# Side-chain swaps in a minibinder against a Bernardetia SnoaL-like protein

Target, a SnoaL-like domain-containing protein from Bernardetia (possibly one domain of it): MEESEKKSITDFSLLHKNKEQTIQKRIELLYNSMSFSEGVEPNWSSFYDCFTSSAQFINANLDAPMCLDVHTFAQVLQNQIKEHSIPQLFTQEVSHRTQIFGKIAQRFSVFANKIELDGEPTTQGINSIQLICAKGNWLIQSISWYNERTDDKIPTMFL

Starting binder, an 82-residue minibinder: MSQVERFMERLRKKSEKFKDIRELYNSLVKSPSVSESERKELRRLFQKVLVEVFIFGGFGDEDDILELIERYKEKLLEIARR

The two are predicted to dock like this:
């Protein structure tokens, strides 16, 4: 293999690894910003920073999928937390499959919600996440989510 | 009616159907016949119900939610009958 070909392959691998790490940090920020404990609200400022200005959440559990902008999603979630006096909730990524090409990426992210960090998941589901790289930043353009149902379990291979 | 207003109305209707399990929980958790260990278990179970029904598990179809509510009612009673 020519020396210039080896350098090009190495540079491409490092670029891809850097994209993977940046996307990983973005998704960790997403889930951490939604998590909260007693007396502390979700970090909505950090949450909004994860998204493009036009980003949307799509609720795929409904027969007619519901599309919400990011601010509406956050307002609804915050209202439910307050209305039902939910003291804490921790959202964690269990596993993922991520595909990256150029300035677009998709992540099939298995999540779990827990009322105690060391406890069993209260809910599990999958976020189908579309990301774009804008001005060097990997940002979320959409999340289509689907919560696990009794008749629609997350396949073991994704866990 | 806007998409958000329809969504909030759906959540309100679920909250109304949830009232009987909330009343059951309040009665059990305040009962003097329930030990402190059982009281803690009831609180954790009810917080799980709130999350599963309203935050993430409750966006689905109504029949799934009603089944989930009935299952949790049975668990609450089971703890209190010990």
């Amino acid at each position: 293999m020519e020396e210039s070909e080896k350098k090009s392959i190495t540079d491409f691998s490092l670029l891809h690894k850097n994209k993977e790490q940046t996307i990983q940090k973005r998704i960790e920020l997403l889930y951490n910003s939604m998590s909260f404990s007693e007396g502390v609200e979700p970090n909505w400022s950090s949450f909004y920073d994860c998204f493009t200005s036009s980003a949307q959440f799509i609720n795929a559990n409904l027969d007619a999928p519901m599309c919400l902008d990011v601010h509406t999603f956050a307002q609804v979630l915050q209202n439910q937390i307050k209305e039902h006096s939910i003291p804490q909730l921790f959202t964690q990524e269990v596993s993922h499959r991520t595909q990256i090409f150029g300035k677009i990426a998709q992540r099939f992210s298995v999540f779990a919600n827990k009322i105690e960090l060391d406890g069993e998941p209260t809910t599990q589901g999958i976020n189908s996440i579309q990301l774009i790289c804008a001005k060097g930043n990997w940002l979320i353009q959409s999340i289509s989510w689907y919560n696990e149902r009794t008749d629609d379990k997350i396949p073991t291979m994704f866990l | 009616m806007s998409q958000v207003e329809r969504f909030m109305e759906r959540l309100r209707k679920k909250s109304e159907k949830f009232k009987d399990i909330r009343e059951l929980y309040n009665s059990l958790v305040k009962s003097p016949s329930v030990s402190e260990s059982e009281r803690k278990e009831l609180r954790r179970l009810f917080q799980k119900v709130l999350v599963e029904v309203f935050i993430f598990g409750g966006f689905g179809d109504e029949d799934d939610i009603l089944e989930l509510i009935e299952r949790y009612k049975e668990k609450l009673l089971e703890i209190a009958r010990r």

The site combined a target helix bearing V76, L77, Q80 and H84, the following loop with I86 and L89, and strand residues including M66, T122, T123 and W145. The binder's first helix lay against M66, V76 and Q80, while its second ran past H84, L89 and T123. A binder loop and the start of the third helix reached W145 and R149.

All structures, and all gains, losses and ties reported here, were computed rather than measured.

## 1. L50F

Swapping L50 for phenylalanine in the binder's second helix weakened the modelled interaction. The leucine had only grazed the target's H84, and the variant could not be placed on the target with confidence. A rigid ring may have been hard to accommodate there. The starting design was kept.

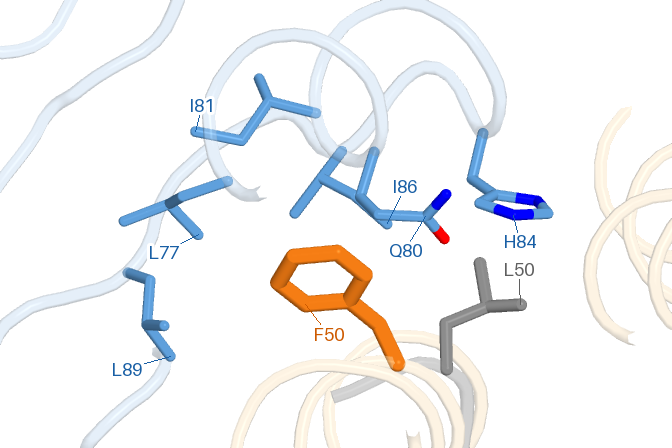
L50F near target Q80, H84 and I86, with the old side chain in gray, the new one in orange and target residues in blue. These views use one predicted model apiece and draw its polar contacts as dashes; the description keeps to bonds found in a majority of the models.

## 2. Q3S and F56E

Together, Q3S and F56E left the modelled interface about as good as before and were not kept. In the first helix, serine gave up Q3's packing on target M66 and C67 and its hydrogen bond to the C67 backbone. In the second, glutamate lost F56's contact with target L89 but packed against and hydrogen-bonded to N113 and T123. The two effects may have offset each other.

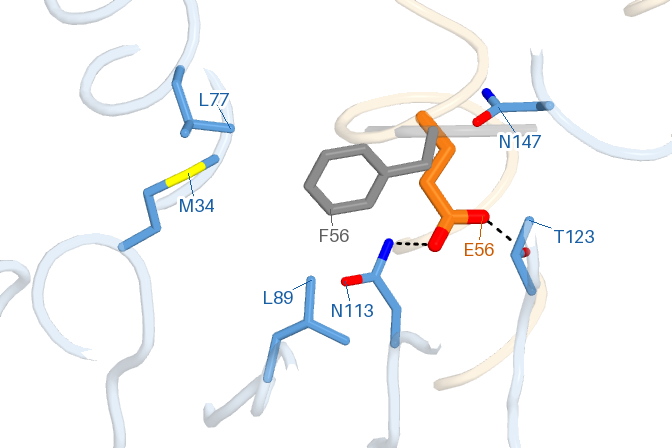
F56E with target L89, N113 and T123.

## 3. K48Q and F56T

The pair K48Q and F56T outperformed the start in silico and became the best design so far. Binder residue 48, in the second helix, still rested on target T122 after losing its charge. T56 kept the contact with target T123 and traded L89 and N113 for N147, to which its backbone formed a hydrogen bond. A smaller residue may have let the backbone approach, though neither swap was tested alone.

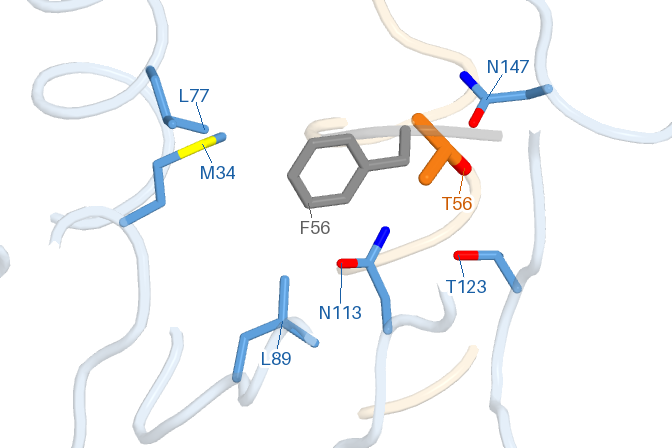
F56T among target L89, N113, T123 and N147.

## 4. T56N

T56N brought a predicted loss and was discarded. Asparagine preserved the contact with target T123 and the backbone hydrogen bond to N147, but no longer packed on N147. Binder V51 also left target T122, while Q47 gained contacts with Q88 and I115. Threonine's compact, branched shape may have fitted better, since polarity and the backbone bond were common to both.

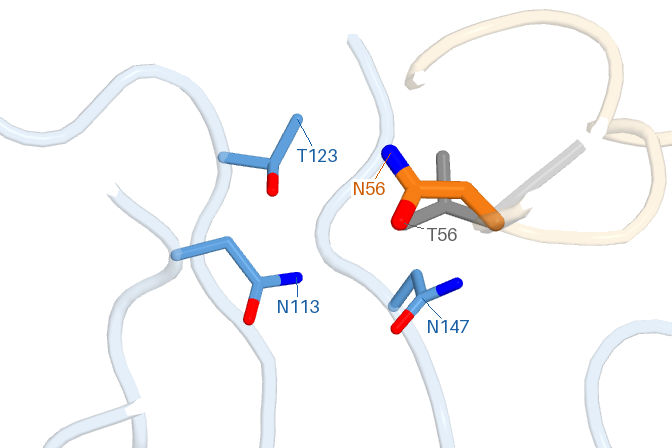
T56N beside target N113, T123 and N147.

## 5. R10A and D61N

With R10A and D61N, the predicted interaction was essentially unchanged, and neither swap was adopted. R10, in the first helix, had only brushed target L62, and alanine made no lasting contact. In the binder loop, D61 had by now settled near the like-charged target D63. Asparagine removed that pairing and hydrogen-bonded to D63 and the target's N61 backbone, but such exposed bonds may add little over bonds to water.

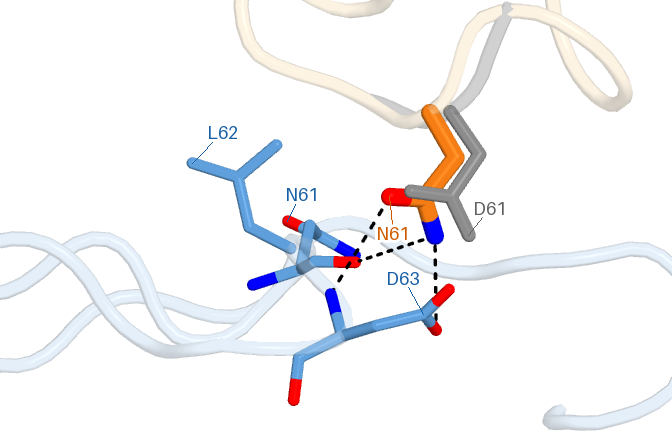
Binder swap D61N facing target N61, L62 and D63.

## 6. F54K and G60A

The modelled interface deteriorated sharply with F54K and G60A, so both were dropped. F54, in the second helix, had packed on target H84. Lysine still did, adding hydrogen bonds to H84 and Q80, but the bonds from binder R22 to H84 and from binder T56 to N147 disappeared. Loop residue 60 only skimmed target L62 either way. Losing the aromatic ring or the glycine's flexibility could each have contributed.

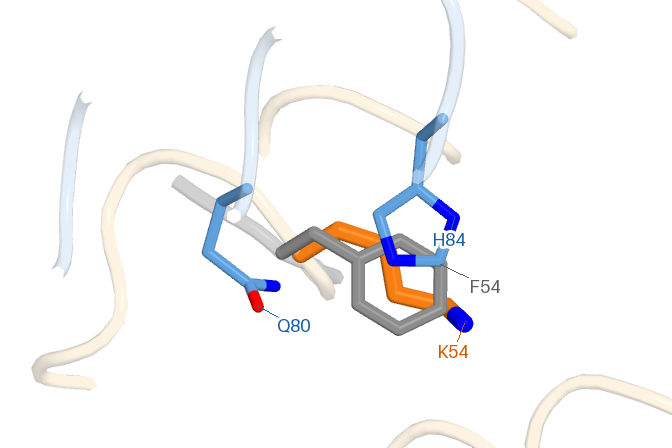
F54K next to target Q80 and H84.

## 7. V51G and F54E

Combining V51G with F54E caused a large predicted loss, and the pair was set aside. In the second helix, V51 had packed on target L89 and T122, and F54 on H84. The variant had no reliable binding pose. The swaps removed two hydrophobic side chains from one helix face, and glycine also tends to destabilize helices.

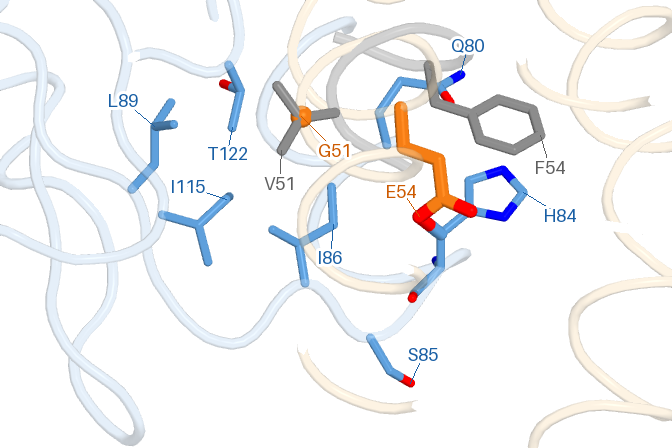
V51G and F54E with target H84, I86, L89 and T122.

## 8. R22Y

R22Y underperformed by a wide margin in silico and was not carried forward. The arginine had reached from the first helix to hydrogen-bond with target H84, whereas tyrosine held no steady contact with the target. Binder T56 also lost its packing on target N147. This single swap suggested that arginine's long, flexible reach to H84 mattered.

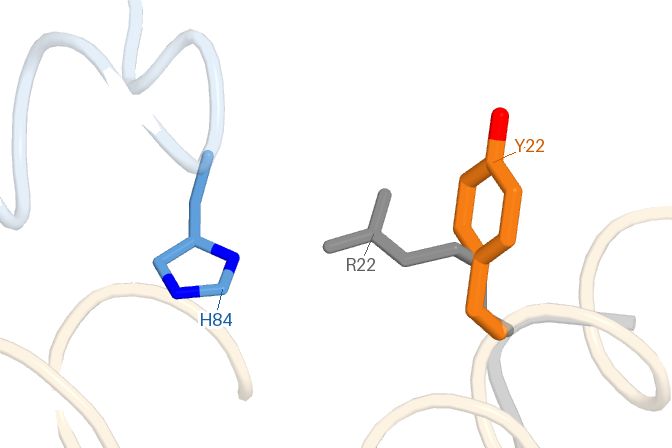
R22Y and target H84.

## 9. F54E

On its own, F54E made the modelled interaction much weaker and was rejected. Where the ring had rested on target H84, glutamate left the complex without a dependable pose. This swap therefore sufficed for a large loss without V51G, plausibly because it put a charge where a nonpolar face was needed.

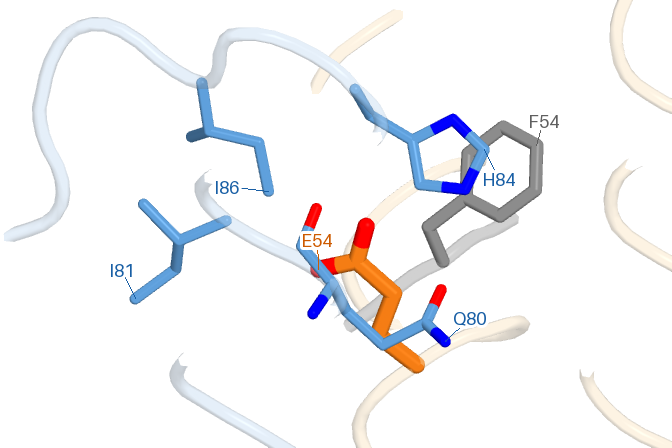
F54E near target Q80, I81, H84 and I86.

## 10. F59L and D64L

A steep predicted loss followed F59L and D64L, and neither was retained. From the binder loop, F59 had packed on target L68, V76 and W145 and made a backbone hydrogen bond to target N59, which leucine scarcely reached. In the third helix, the other leucine removed D64's salt bridge to target R149, although binder D61 formed one instead. The underfilled hydrophobic pocket was a likely cause, but the two effects were not separated.

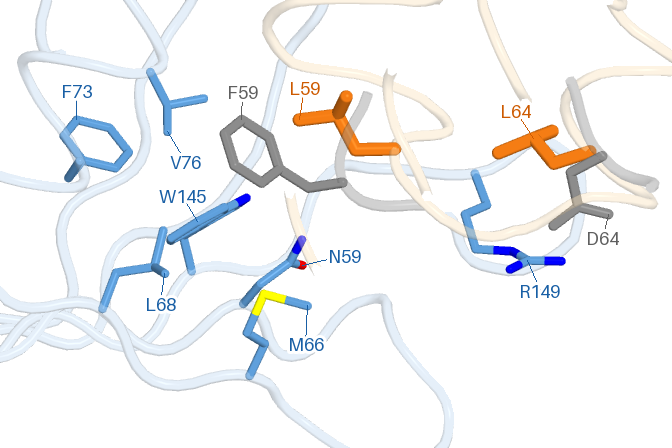
F59L and D64L with target L68, V76, W145 and R149.

## 11. F7V

F7V strengthened the modelled interaction and became part of the best design so far. Valine in the first helix packed on target M66 and V76, just as phenylalanine had. Binder L50 now packed on target H84, while V51, T56 and F59 each lost a contact. The smaller side chain may have let the helix seat more comfortably, though the contacts did not clearly explain the gain.

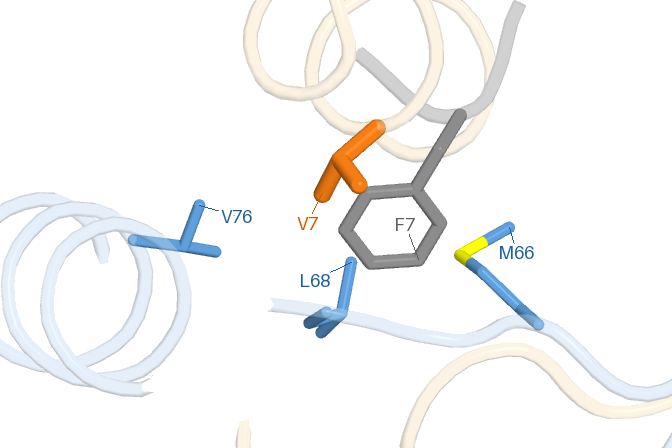
F7V against target M66, L68 and V76.

## 12. F54Q

The modelled interface deteriorated with F54Q, which was not kept. Glutamine packed on target H84 and hydrogen-bonded to it and to Q80, but binder R22 and L50 lost their contacts with H84. New first-helix contacts, including a salt bridge from R12 to target E83, did not compensate. Together with the lysine and glutamate variants, this suggested that polar side chains were poor substitutes for the ring.

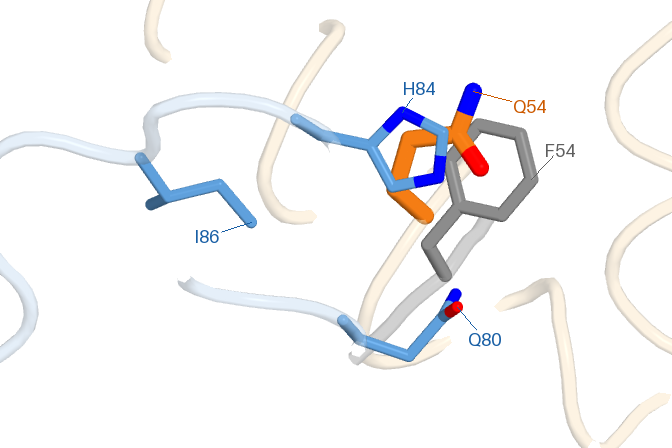
F54Q beside target Q80, H84 and I86.

## 13. R44V and E52D

In silico, R44V with E52D fell far behind the best design so far and was discarded. Both swaps shortened second-helix side chains. R44 had packed on target I115 and E52 on T123, and their replacements made only glancing contact. Binder R22 and L50 also let go of target H84. Reach may have mattered at either position, and both new residues are less favorable in helices.

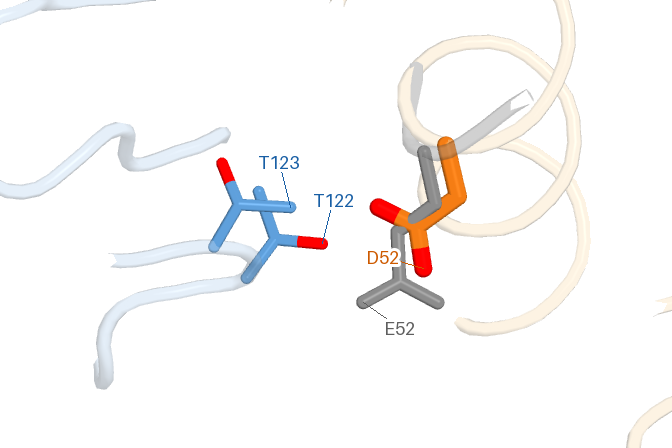
E52D opposite target T122 and T123.

## 14. L11V

L11V made no appreciable difference in silico, so leucine stayed. Both side chains packed on target Q80 from the first helix, and binder F59 regained its backbone hydrogen bond to target N59. The position appeared to tolerate a somewhat smaller aliphatic residue.

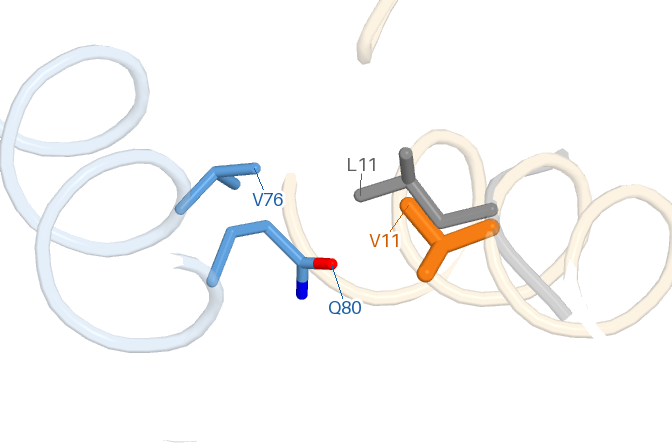
L11V with target V76 and Q80.

## 15. L50Y

The modelled interaction became much weaker with L50Y, and the swap was dropped. Tyrosine kept leucine's packing on target H84 and added a hydrogen bond to Q80. However, binder R22 lost its bond to H84, and R44 came away from target I115. As with phenylalanine, an aromatic ring may have been too bulky for this spot.

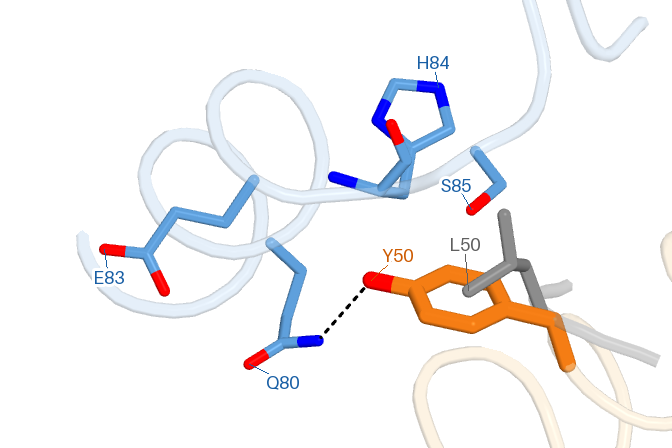
L50Y near target Q80, E83 and H84.

## 16. V4L

V4L produced a predicted gain and joined the best design so far. Near the start of the first helix, both residues packed on target T72, and no other contacts changed. Leucine may have covered T72 more fully or helped through its greater preference for helices, but the contacts alone gave no explanation.

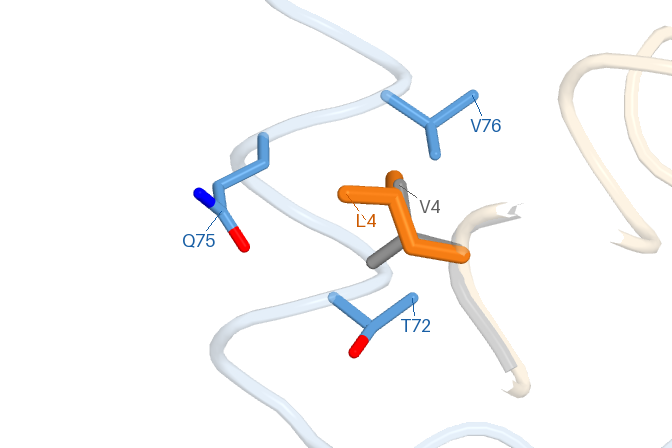
V4L beside target T72, Q75 and V76.

## 17. L50M

L50M underperformed in silico and was not adopted. Methionine packed on target I86 as well as H84, and binder M8 and V51 gained contacts, yet R22 again lost its hydrogen bond to H84. All three replacements for L50 were longer or bulkier than leucine, suggesting limited room beside the histidine.

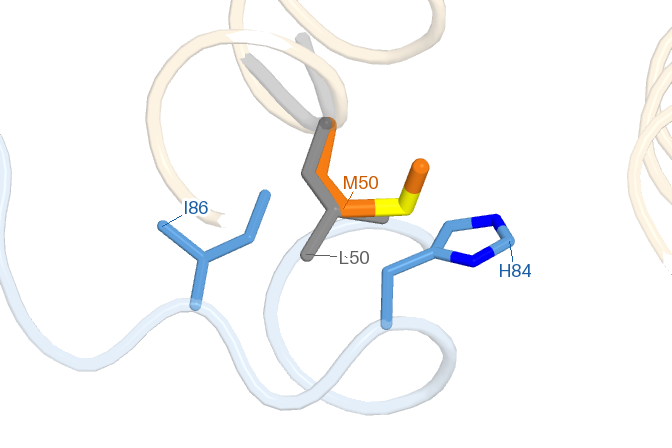
L50M with target H84 and I86.

## 18. R10N and D61P

The modelled interface improved with R10N and D61P, and both were kept. Asparagine loosened R10's packing on target M66, while proline packed on target N61 and L62, where aspartate had only grazed L62. Binder R6 gained a hydrogen bond to the target's A64 backbone, Q3 shifted from L68 and D69 to M66 and C67, and I55 left target L77. Proline may have stiffened the binder loop in a useful shape, though its effect was not isolated.

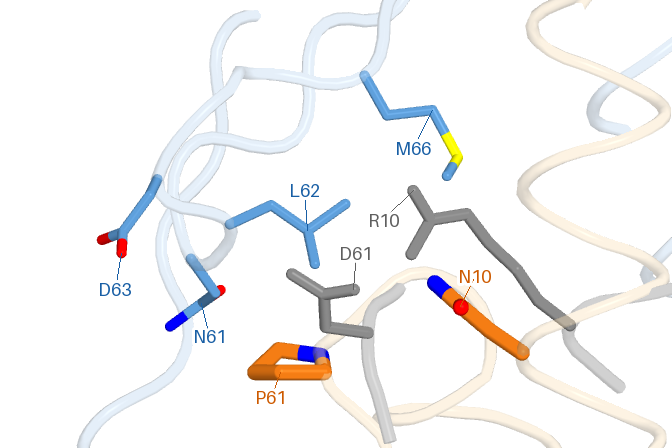
R10N and D61P with target N61, L62, D63 and M66.

## The best design

The last variant was the best overall. It carried V4L, F7V, R10N, K48Q, F56T and D61P, and it far outperformed the start in silico, with a confidently modelled interface.

Final binder: MSQLERVMENLRKKSEKFKDIRELYNSLVKSPSVSESERKELRRLFQQVLVEVFITGGFGPEDDILELIERYKEKLLEIARR

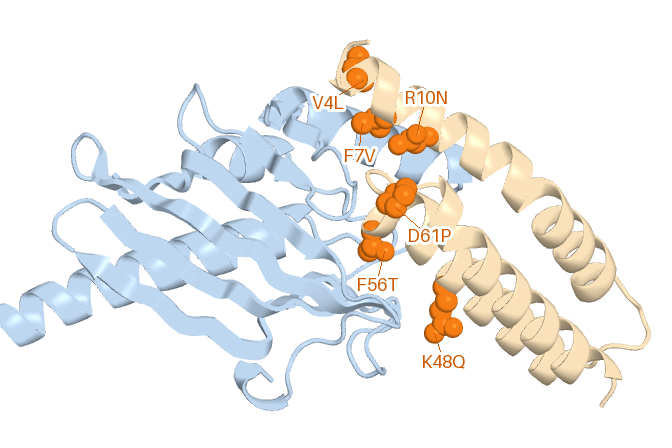
The final complex, with the target in pale blue, the binder in pale orange and side chains that differ from the start as orange spheres.

## What this target wanted from a binder

The predictions favored three binder residues around target H84: an aromatic F54, a leucine at 50 and a hydrogen-bonding R22. Every posed variant that lost the R22 bond fared worse, even when it added contacts elsewhere.

They also favored hydrophobic packing, with binder F59 in the pocket lined by target L68, F73, V76, L77 and W145, and binder V51 and I55 against target I86. In the first helix, leucine was preferred at 4 and valine at 7, while either served at 11. Near target T123 and N147, threonine at 56 beat asparagine.

The best model also had Q48 and E52 on target T122, P61 on target L62, and D64 paired with target R149. These positions were changed only in pairs, and I55 never, so their individual value remained uncertain.

The predictions argued against polar or charged residues at 54, larger residues at 50 and tyrosine at 22. They also disfavored shrinking 44 and 52 together, or putting leucine at both 59 and 64. Extra hydrogen bonds did not make up for disturbing the arrangement around target H84.